The target is a VOC domain-containing protein.

Target sequence: MAQRLAHVQLVVPDYDPAIAFYCGVLGFDLIEDSYQPEQDKRWVVVAPPGGGASLVLGRAGSPEQVAAVGNQAGGRVFLFLQTDDFARDYRRYGEAGVEFARPPKEMDYGTVAVFRDPFGNLWDLIQFADGHPLAGALEP

Starting minibinder sequence: MESEEDKEEERKLLKEILREMEKVLSAFGKLARILQKLLDKSDDGEFKEFLKRLLKANYKYFKEFAKIYIKVLKRYYESQ

The two are predicted to dock like this:
Amino acid sequence: MAQRLAHVQLVVPDYDPAIAFYCGVLGFDLIEDSYQPEQDKRWVVVAPPGGGASLVLGRAGSPEQVAAVGNQAGGRVFLFLQTDDFARDYRRYGEAGVEFARPPKEMDYGTVAVFRDPFGNLWDLIQFADGHPLAGALEP
Amino acid sequence: MESEEDKEEERKLLKEILREMEKVLSAFGKLARILQKLLDKSDDGEFKEFLKRLLKANYKYFKEFAKIYIKVLKRYYESQ
């Protein structure tokens, strides 16, 4: 039996600002960007290098969706970004000016820091410890 | 109490503001991508430090404009 999450919906203020941050600053890949004229919307998919679920960027188009920008998890960490080299990515994000709401901390399960994206979402940047069920997930 | 025409005019102007601010935010992102590529290729330490400062400045303003964009977007949808 095989199942996996293909996409997670991320509500954003607009497509191009979101692409600018996730691809231009974080280094994610732009997987798809297709205009859909019937709805005057774009199908935009971005993904970190290394696989896993990708993000569908949904432009907020109602008061409820605007309220969800930066607030899909009620103030909790919303997304958990696994890295194969914590020191590399923490330094790279810091050099780019990304705000870390919580500095790096060593935990039994790995090394974790929390960053805030420009839309208000909180993200774990995490490298799992050896022996963690997900430690090998980024390997081919 | 504002007239219906005044409310409709405000909505049109807010939409134009959002359109122009989107261009500014997009430009910050394109600049970040270019600066990162140049930083990755450079081996001049003084130039690399300049590029790092520019990246941080670029992101600082990107973040502030994104916050303003969201506030304008909230007002736009509250006027419906």

All structures and outcomes here are computed predictions, and none has been tested experimentally.

## Mutant 1

Binder Tyr59, on helix 2, lies against target Phe21, Gly97, Val98 and Pro118. What happens on changing Tyr59 to Arg?

Prediction: The mutant ranks far worse than its parent, the starting design, which is kept. Arg59 cannot be placed reliably, so its contacts are unknown. A charged side chain probably suits this largely nonpolar patch poorly.

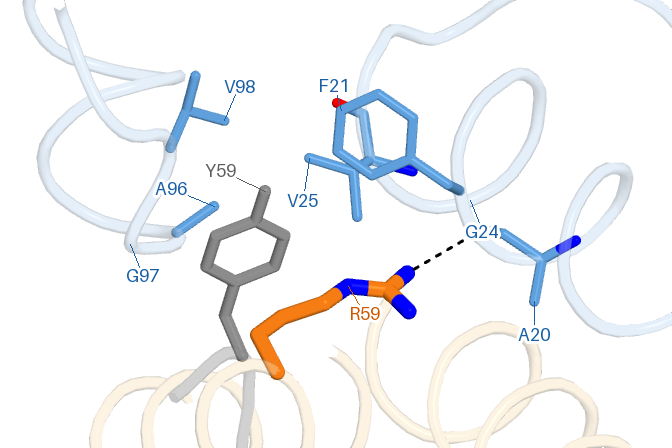
Tyr59 to Arg near target Phe21, Gly97 and Val98, with the old side chain gray, the new one orange and target residues blue. In every panel, a dashed line is a polar contact in that particular model; the discussion ignores those that don't recur across predictions.

## Mutant 2

One turn from binder Tyr59, Phe62 shares its contacts with target Phe21 and Pro118. How do Tyr59 to Leu and Phe62 to Leu fare together?

Prediction: The modelled interaction gets much weaker, and both edits are dropped. Leu59 gains target Ala96 but loses Pro118, while Leu62 loses target Phe21. Two leucines may cover the patch less fully than two rings, though neither edit can be blamed alone.

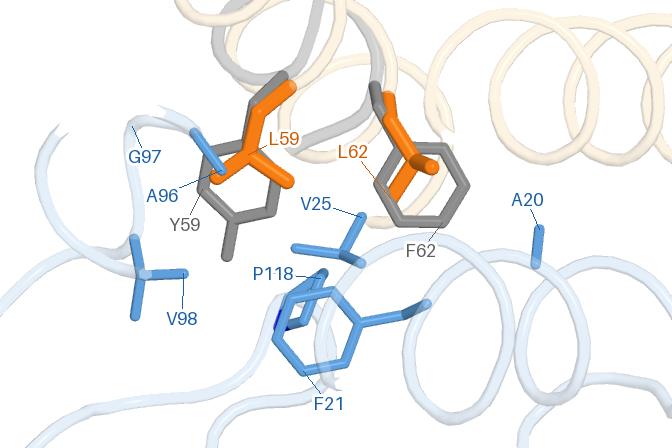
Tyr59 to Leu and Phe62 to Leu, with target Phe21, Val98 and Pro118.

## Mutant 3

Binder Lys56, on helix 2, rests against target Glu95. What does Lys56 to Pro do?

Prediction: The edit is predicted to be tolerated, but is not adopted. Pro56 only grazes target Glu95, Ala96 and Gly97, and binder Lys52 loses its salt bridge to target Glu95. Proline usually strains a helix, and the contacts do not explain why it costs so little here.

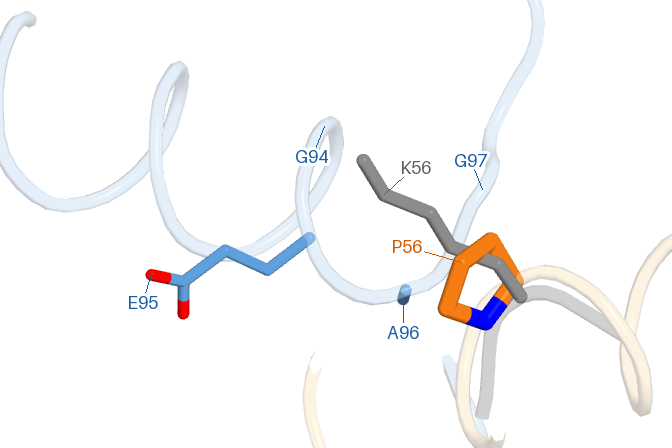
Lys56 to Pro beside target Glu95, Ala96 and Gly97.

## Mutant 4

On binder helix 1, Arg33 touches target Gly24, while Asp40 has no consistent partner. What follows from Arg33 to Ala with Asp40 to Glu?

Prediction: This mutant ranks better and becomes the parent. Ala33 still touches target Gly24, and Glu40 just reaches target Arg92. Binder Gln36 gains a hydrogen bond to the backbone of target Val25, and binder Ser26 meets target Asp16. Removing the bulky arginine may let the helix settle closer, but the two edits are not tested separately.

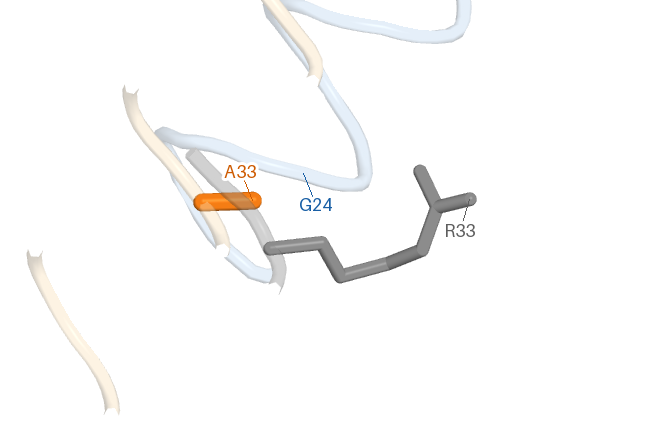
Arg33 to Ala opposite target Gly24.

## Mutant 5

Binder Ser26, on helix 1, contacts target Asp16, and Leu55, on helix 2, contacts target Glu95 and Ala96. How does Ser26 to Thr with Leu55 to Gln compare?

Prediction: The ranking hardly moves, so the parent stays. Thr26 keeps target Asp16, Gln55 keeps only target Ala96, and binder Tyr59 loses a hydrogen bond to the backbone of target Arg116. The edits could each be neutral, or they could cancel.

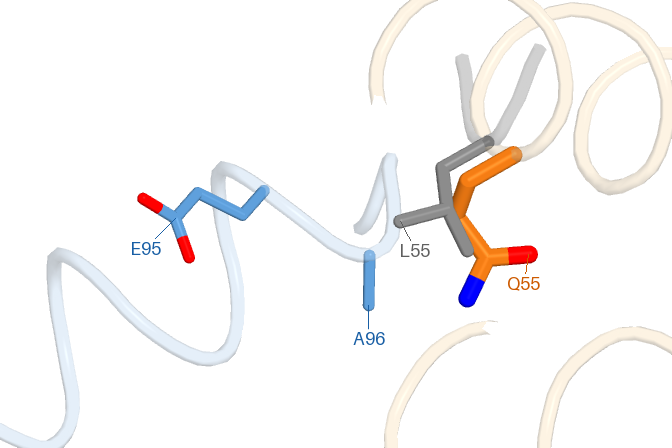
Leu55 to Gln beside target Glu95 and Ala96.

## Mutant 6

On binder helix 2, Lys52 forms a salt bridge with target Glu95, while Tyr59 covers the target's Phe21 patch and bonds to its Arg116 backbone. What comes of Lys52 to Arg with Tyr59 to Arg?

Prediction: The pair is predicted to be severely damaging and is discarded. Arg52 preserves the salt bridge, but binder Arg59 touches only target Ala96 and Gly97. Given mutant 1, the arginine at 59 is the likely cause.

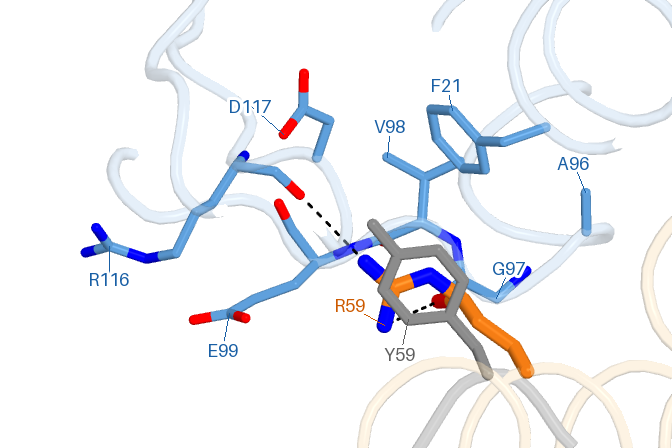
Tyr59 to Arg, with target Phe21, Ala96, Gly97 and Arg116.

## Mutant 7

Binder Leu73, toward the end of helix 2, sits against target Pro13 and Val66. What is the effect of Leu73 to Phe?

Prediction: The mutant underperforms badly in silico, and leucine stays. Phe73 keeps both partners and adds target Ala60, but distant contacts shift, with binder Ser26 leaving target Asp16. The larger ring may wedge the binder into a less favorable position.

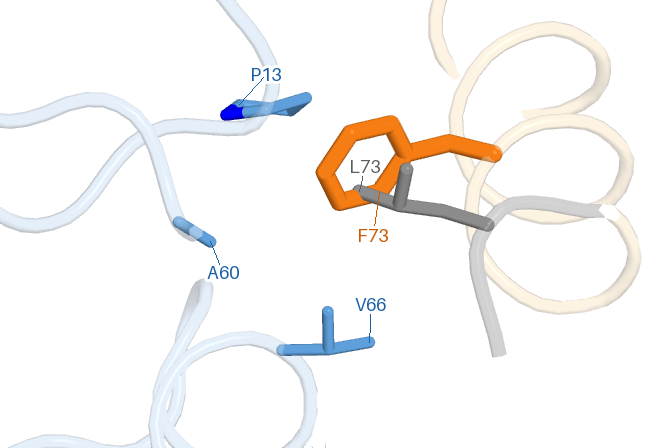
Leu73 to Phe among target Pro13, Ala60 and Val66.

## Mutant 8

Binder Lys52 pairs its charge with target Glu95, and binder Leu55 touches target Glu95 and Ala96. How do Lys52 to Tyr and Leu55 to Phe perform together?

Prediction: They rank far worse and are not kept. Tyr52 touches target Glu95 without a salt bridge. Phe55 reaches target Val25, which binder Gln36 no longer contacts. Both the lost charge pair and crowding by the rings could contribute.

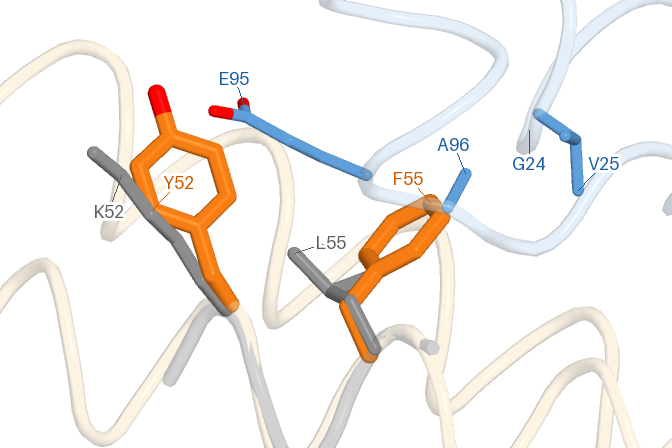
Lys52 to Tyr and Leu55 to Phe near target Val25, Glu95 and Ala96, with the old binder overlaid on the new pose.

## Mutant 9

Binder Leu25, on helix 1, leans on target Pro17, and Lys63, on helix 2, makes a salt bridge with target Glu99. What happens with Leu25 to Val and Lys63 to Leu?

Prediction: The modelled interaction gets weaker, leaving the parent in place. Val25 retains target Pro17, while Leu63 trades the salt bridge for contact with target Pro118. Losing the charge pair is a plausible cost, although the shorter valine may also matter.

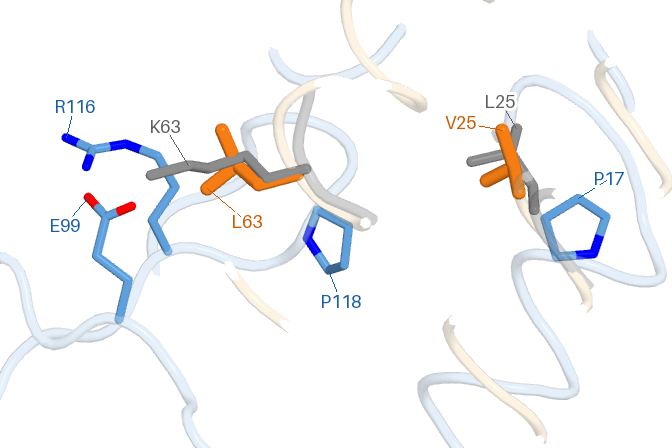
Leu25 to Val and Lys63 to Leu, with target Pro17, Glu99 and Pro118.

## Mutant 10

Binder Ser26 lies against target Asp16. What does Ser26 to Thr do alone?

Prediction: The edit is predicted to be advantageous and is carried forward. Thr26 touches the same aspartate, so the contacts offer no clear explanation, though its extra methyl group may improve the fit. The comparison suggests that Leu55 to Gln offsets this gain in mutant 5.

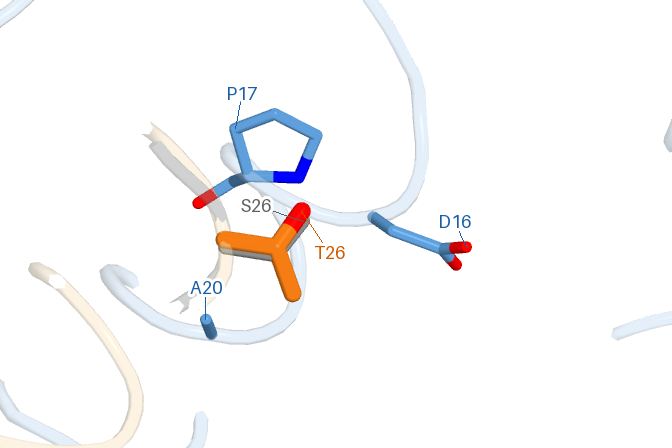
Ser26 to Thr near target Asp16, Pro17 and Ala20.

## Mutant 11

Binder Leu39, on helix 1, touches target Glu95. Where does Leu39 to Phe rank?

Prediction: It ranks about level with the parent, which is retained. Phe39 keeps the contact, while binder Lys52 loses its salt bridge to target Glu95. A larger nonpolar group apparently gains little beside this charged residue, and the bridge again looks dispensable.

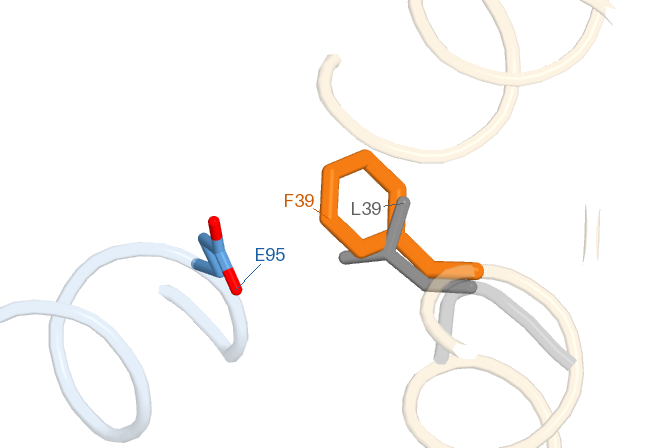
Leu39 to Phe beside target Glu95.

## Mutant 12

Binder Leu25 contacts target Pro17. Binder Tyr69, on helix 2, lies over target Pro13 and Asp14, hydrogen bonding to the latter. What results from Leu25 to Trp with Tyr69 to Lys?

Prediction: A much weaker modelled interaction rules out the pair. Trp25 adds target Pro13 and Phe119, while binder Phe62 loses that phenylalanine. Lys69 forms a salt bridge with target Asp14 but gives up the ring's packing. Either tryptophan's bulk or the missing tyrosine could be responsible.

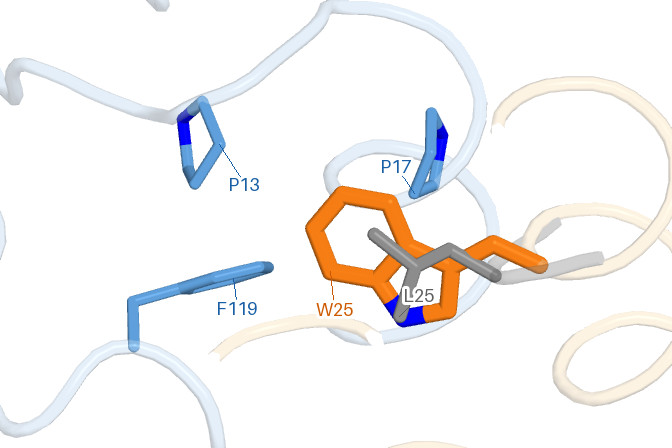
Leu25 to Trp among target Pro13, Pro17 and Phe119.

## Mutant 13

Binder Tyr59 touches target Phe21, Gly97, Val98, Glu99 and Pro118 and bonds to the target's Arg116 backbone. How does Tyr59 to Pro fare?

Prediction: The edit is predicted to be highly damaging and is dropped. Pro59 reaches only target Gly97. Its small ring probably leaves the patch uncovered, and its lack of a backbone NH may disturb helix 2.

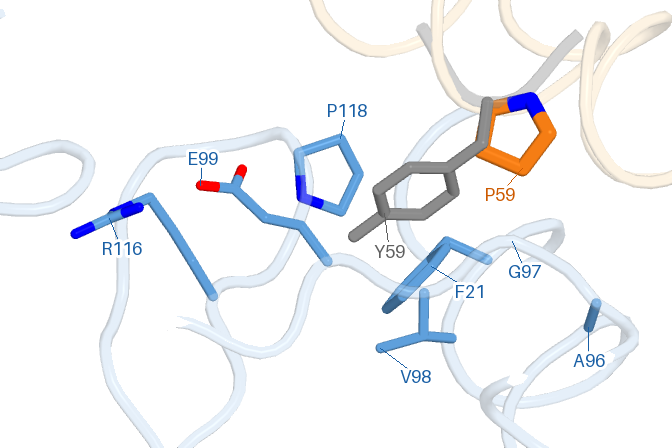
Tyr59 to Pro, with target Phe21, Gly97, Arg116 and Pro118.

## Mutant 14

In the parent, binder Gln36 on helix 1 rests against target Ala96. What does Gln36 to Ala change?

Prediction: Performance in silico is about the same, and glutamine stays. Ala36 still touches target Ala96, suggesting that a long polar side chain is not required here.

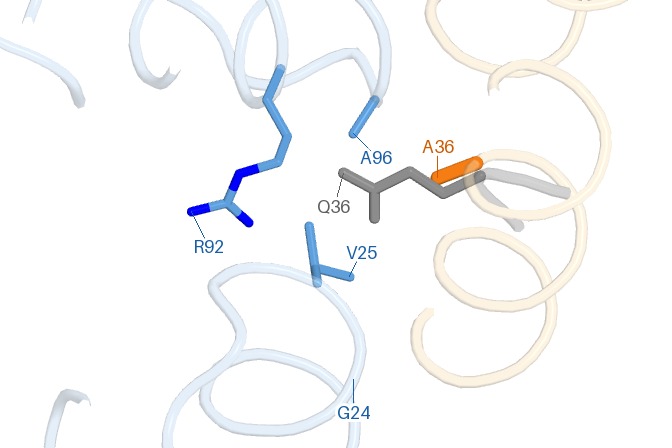
Gln36 to Ala near target Val25, Arg92 and Ala96.

## Mutant 15

Binder Tyr59 spans the target patch between Phe21 and Pro118, with its hydrogen bond to target Arg116. What is the effect of Tyr59 to Ile?

Prediction: Isoleucine is predicted to be tolerated, though the parent keeps tyrosine. Ile59 touches target Val25 and Gly97 and loses the hydrogen bond. These reduced contacts do not explain the result. Perhaps a sizable nonpolar residue that fits a helix is enough, at least while binder Phe62 remains.

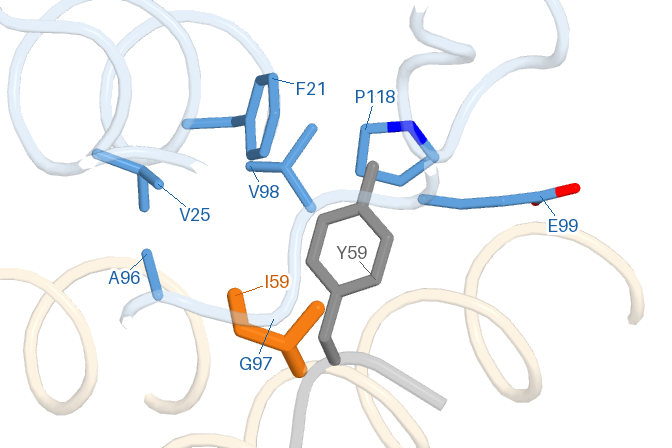
Tyr59 to Ile, with target Phe21, Val25 and Gly97.

## Mutant 16

Binder Leu55 now touches only target Ala96. How does Leu55 to Phe perform alone?

Prediction: The mutant underperforms the parent in silico and is set aside. Phe55 adds target Val25, but binder Gln36 and Leu39 lose target Ala96 and Glu95, respectively. The ring may crowd helix 1 away from the target, which would also fit mutant 8.

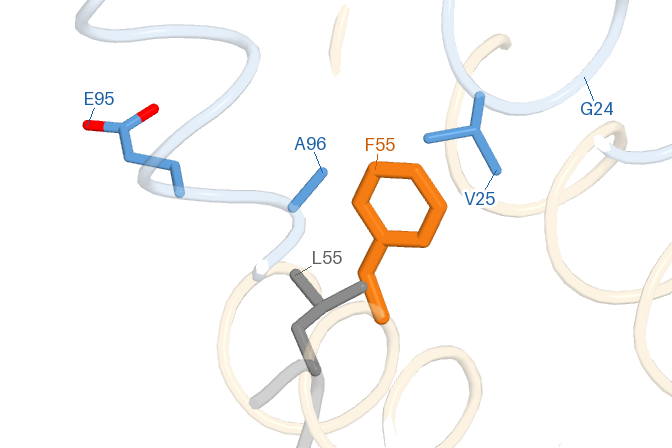
Leu55 to Phe near target Val25, Glu95 and Ala96.

## Mutant 17

Binder Leu55 contacts target Ala96, and Tyr77, near the tip of helix 2, lies along target Gly61, Ser62, Pro63 and Val66. What comes of Leu55 to Ala with Tyr77 to Arg?

Prediction: The mutant ranks better, and both edits are kept. Ala55 only brushes the target, while binder Gln36 gains target Arg92 and Glu95. Arg77 loses target Val66 but keeps the other partners and hydrogen bonds to the backbone of target Ala60, despite the like charge of target Arg59 nearby. Extra room for helix 1, the new bond or both may account for the gain.

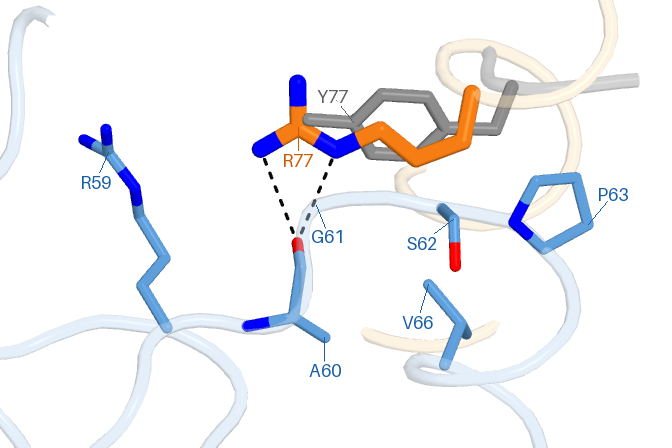
Tyr77 to Arg beside target Arg59, Ala60, Gly61 and Pro63.

## What this target wants

Mutant 17 is the best design overall and ranks far better than the start, with a confidently predicted interface. It carries Ser26 to Thr, Arg33 to Ala, Asp40 to Glu, Leu55 to Ala and Tyr77 to Arg.

Final sequence: MESEEDKEEERKLLKEILREMEKVLTAFGKLAAILQKLLEKSDDGEFKEFLKRLAKANYKYFKEFAKIYIKVLKRYRESQ

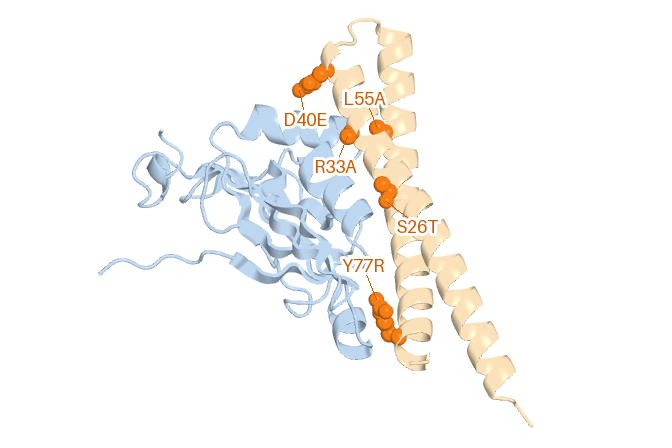
The final complex, with the target pale blue, the binder pale orange and side chains that differ from the start as orange spheres.

The predictions favor a largely nonpolar center, with binder Tyr59 and Phe62 covering target Phe21 and Pro118. Isoleucine is tolerated at 59. Binder Leu25, Tyr69, Ile70 and Leu73 extend this surface over target Pro13, Pro17, Val66 and Val69. Binder Tyr69 also hydrogen bonds to target Asp14, and binder Lys63 pairs with target Glu99, although neither is tested alone. The salt bridge from binder Lys52 appears optional.

Around that center, the predictions favor threonine at binder position 26, the only gain traced to a single edit. They also favor alanine at 33 together with glutamate at 40, and alanine at 55 together with arginine at 77.

They disfavor arginine or proline at 59, leucines at both 59 and 62, and phenylalanine at 55 or 73. Those phenylalanines reach more of the target yet rank worse, so added contact is worth judging by what it displaces elsewhere.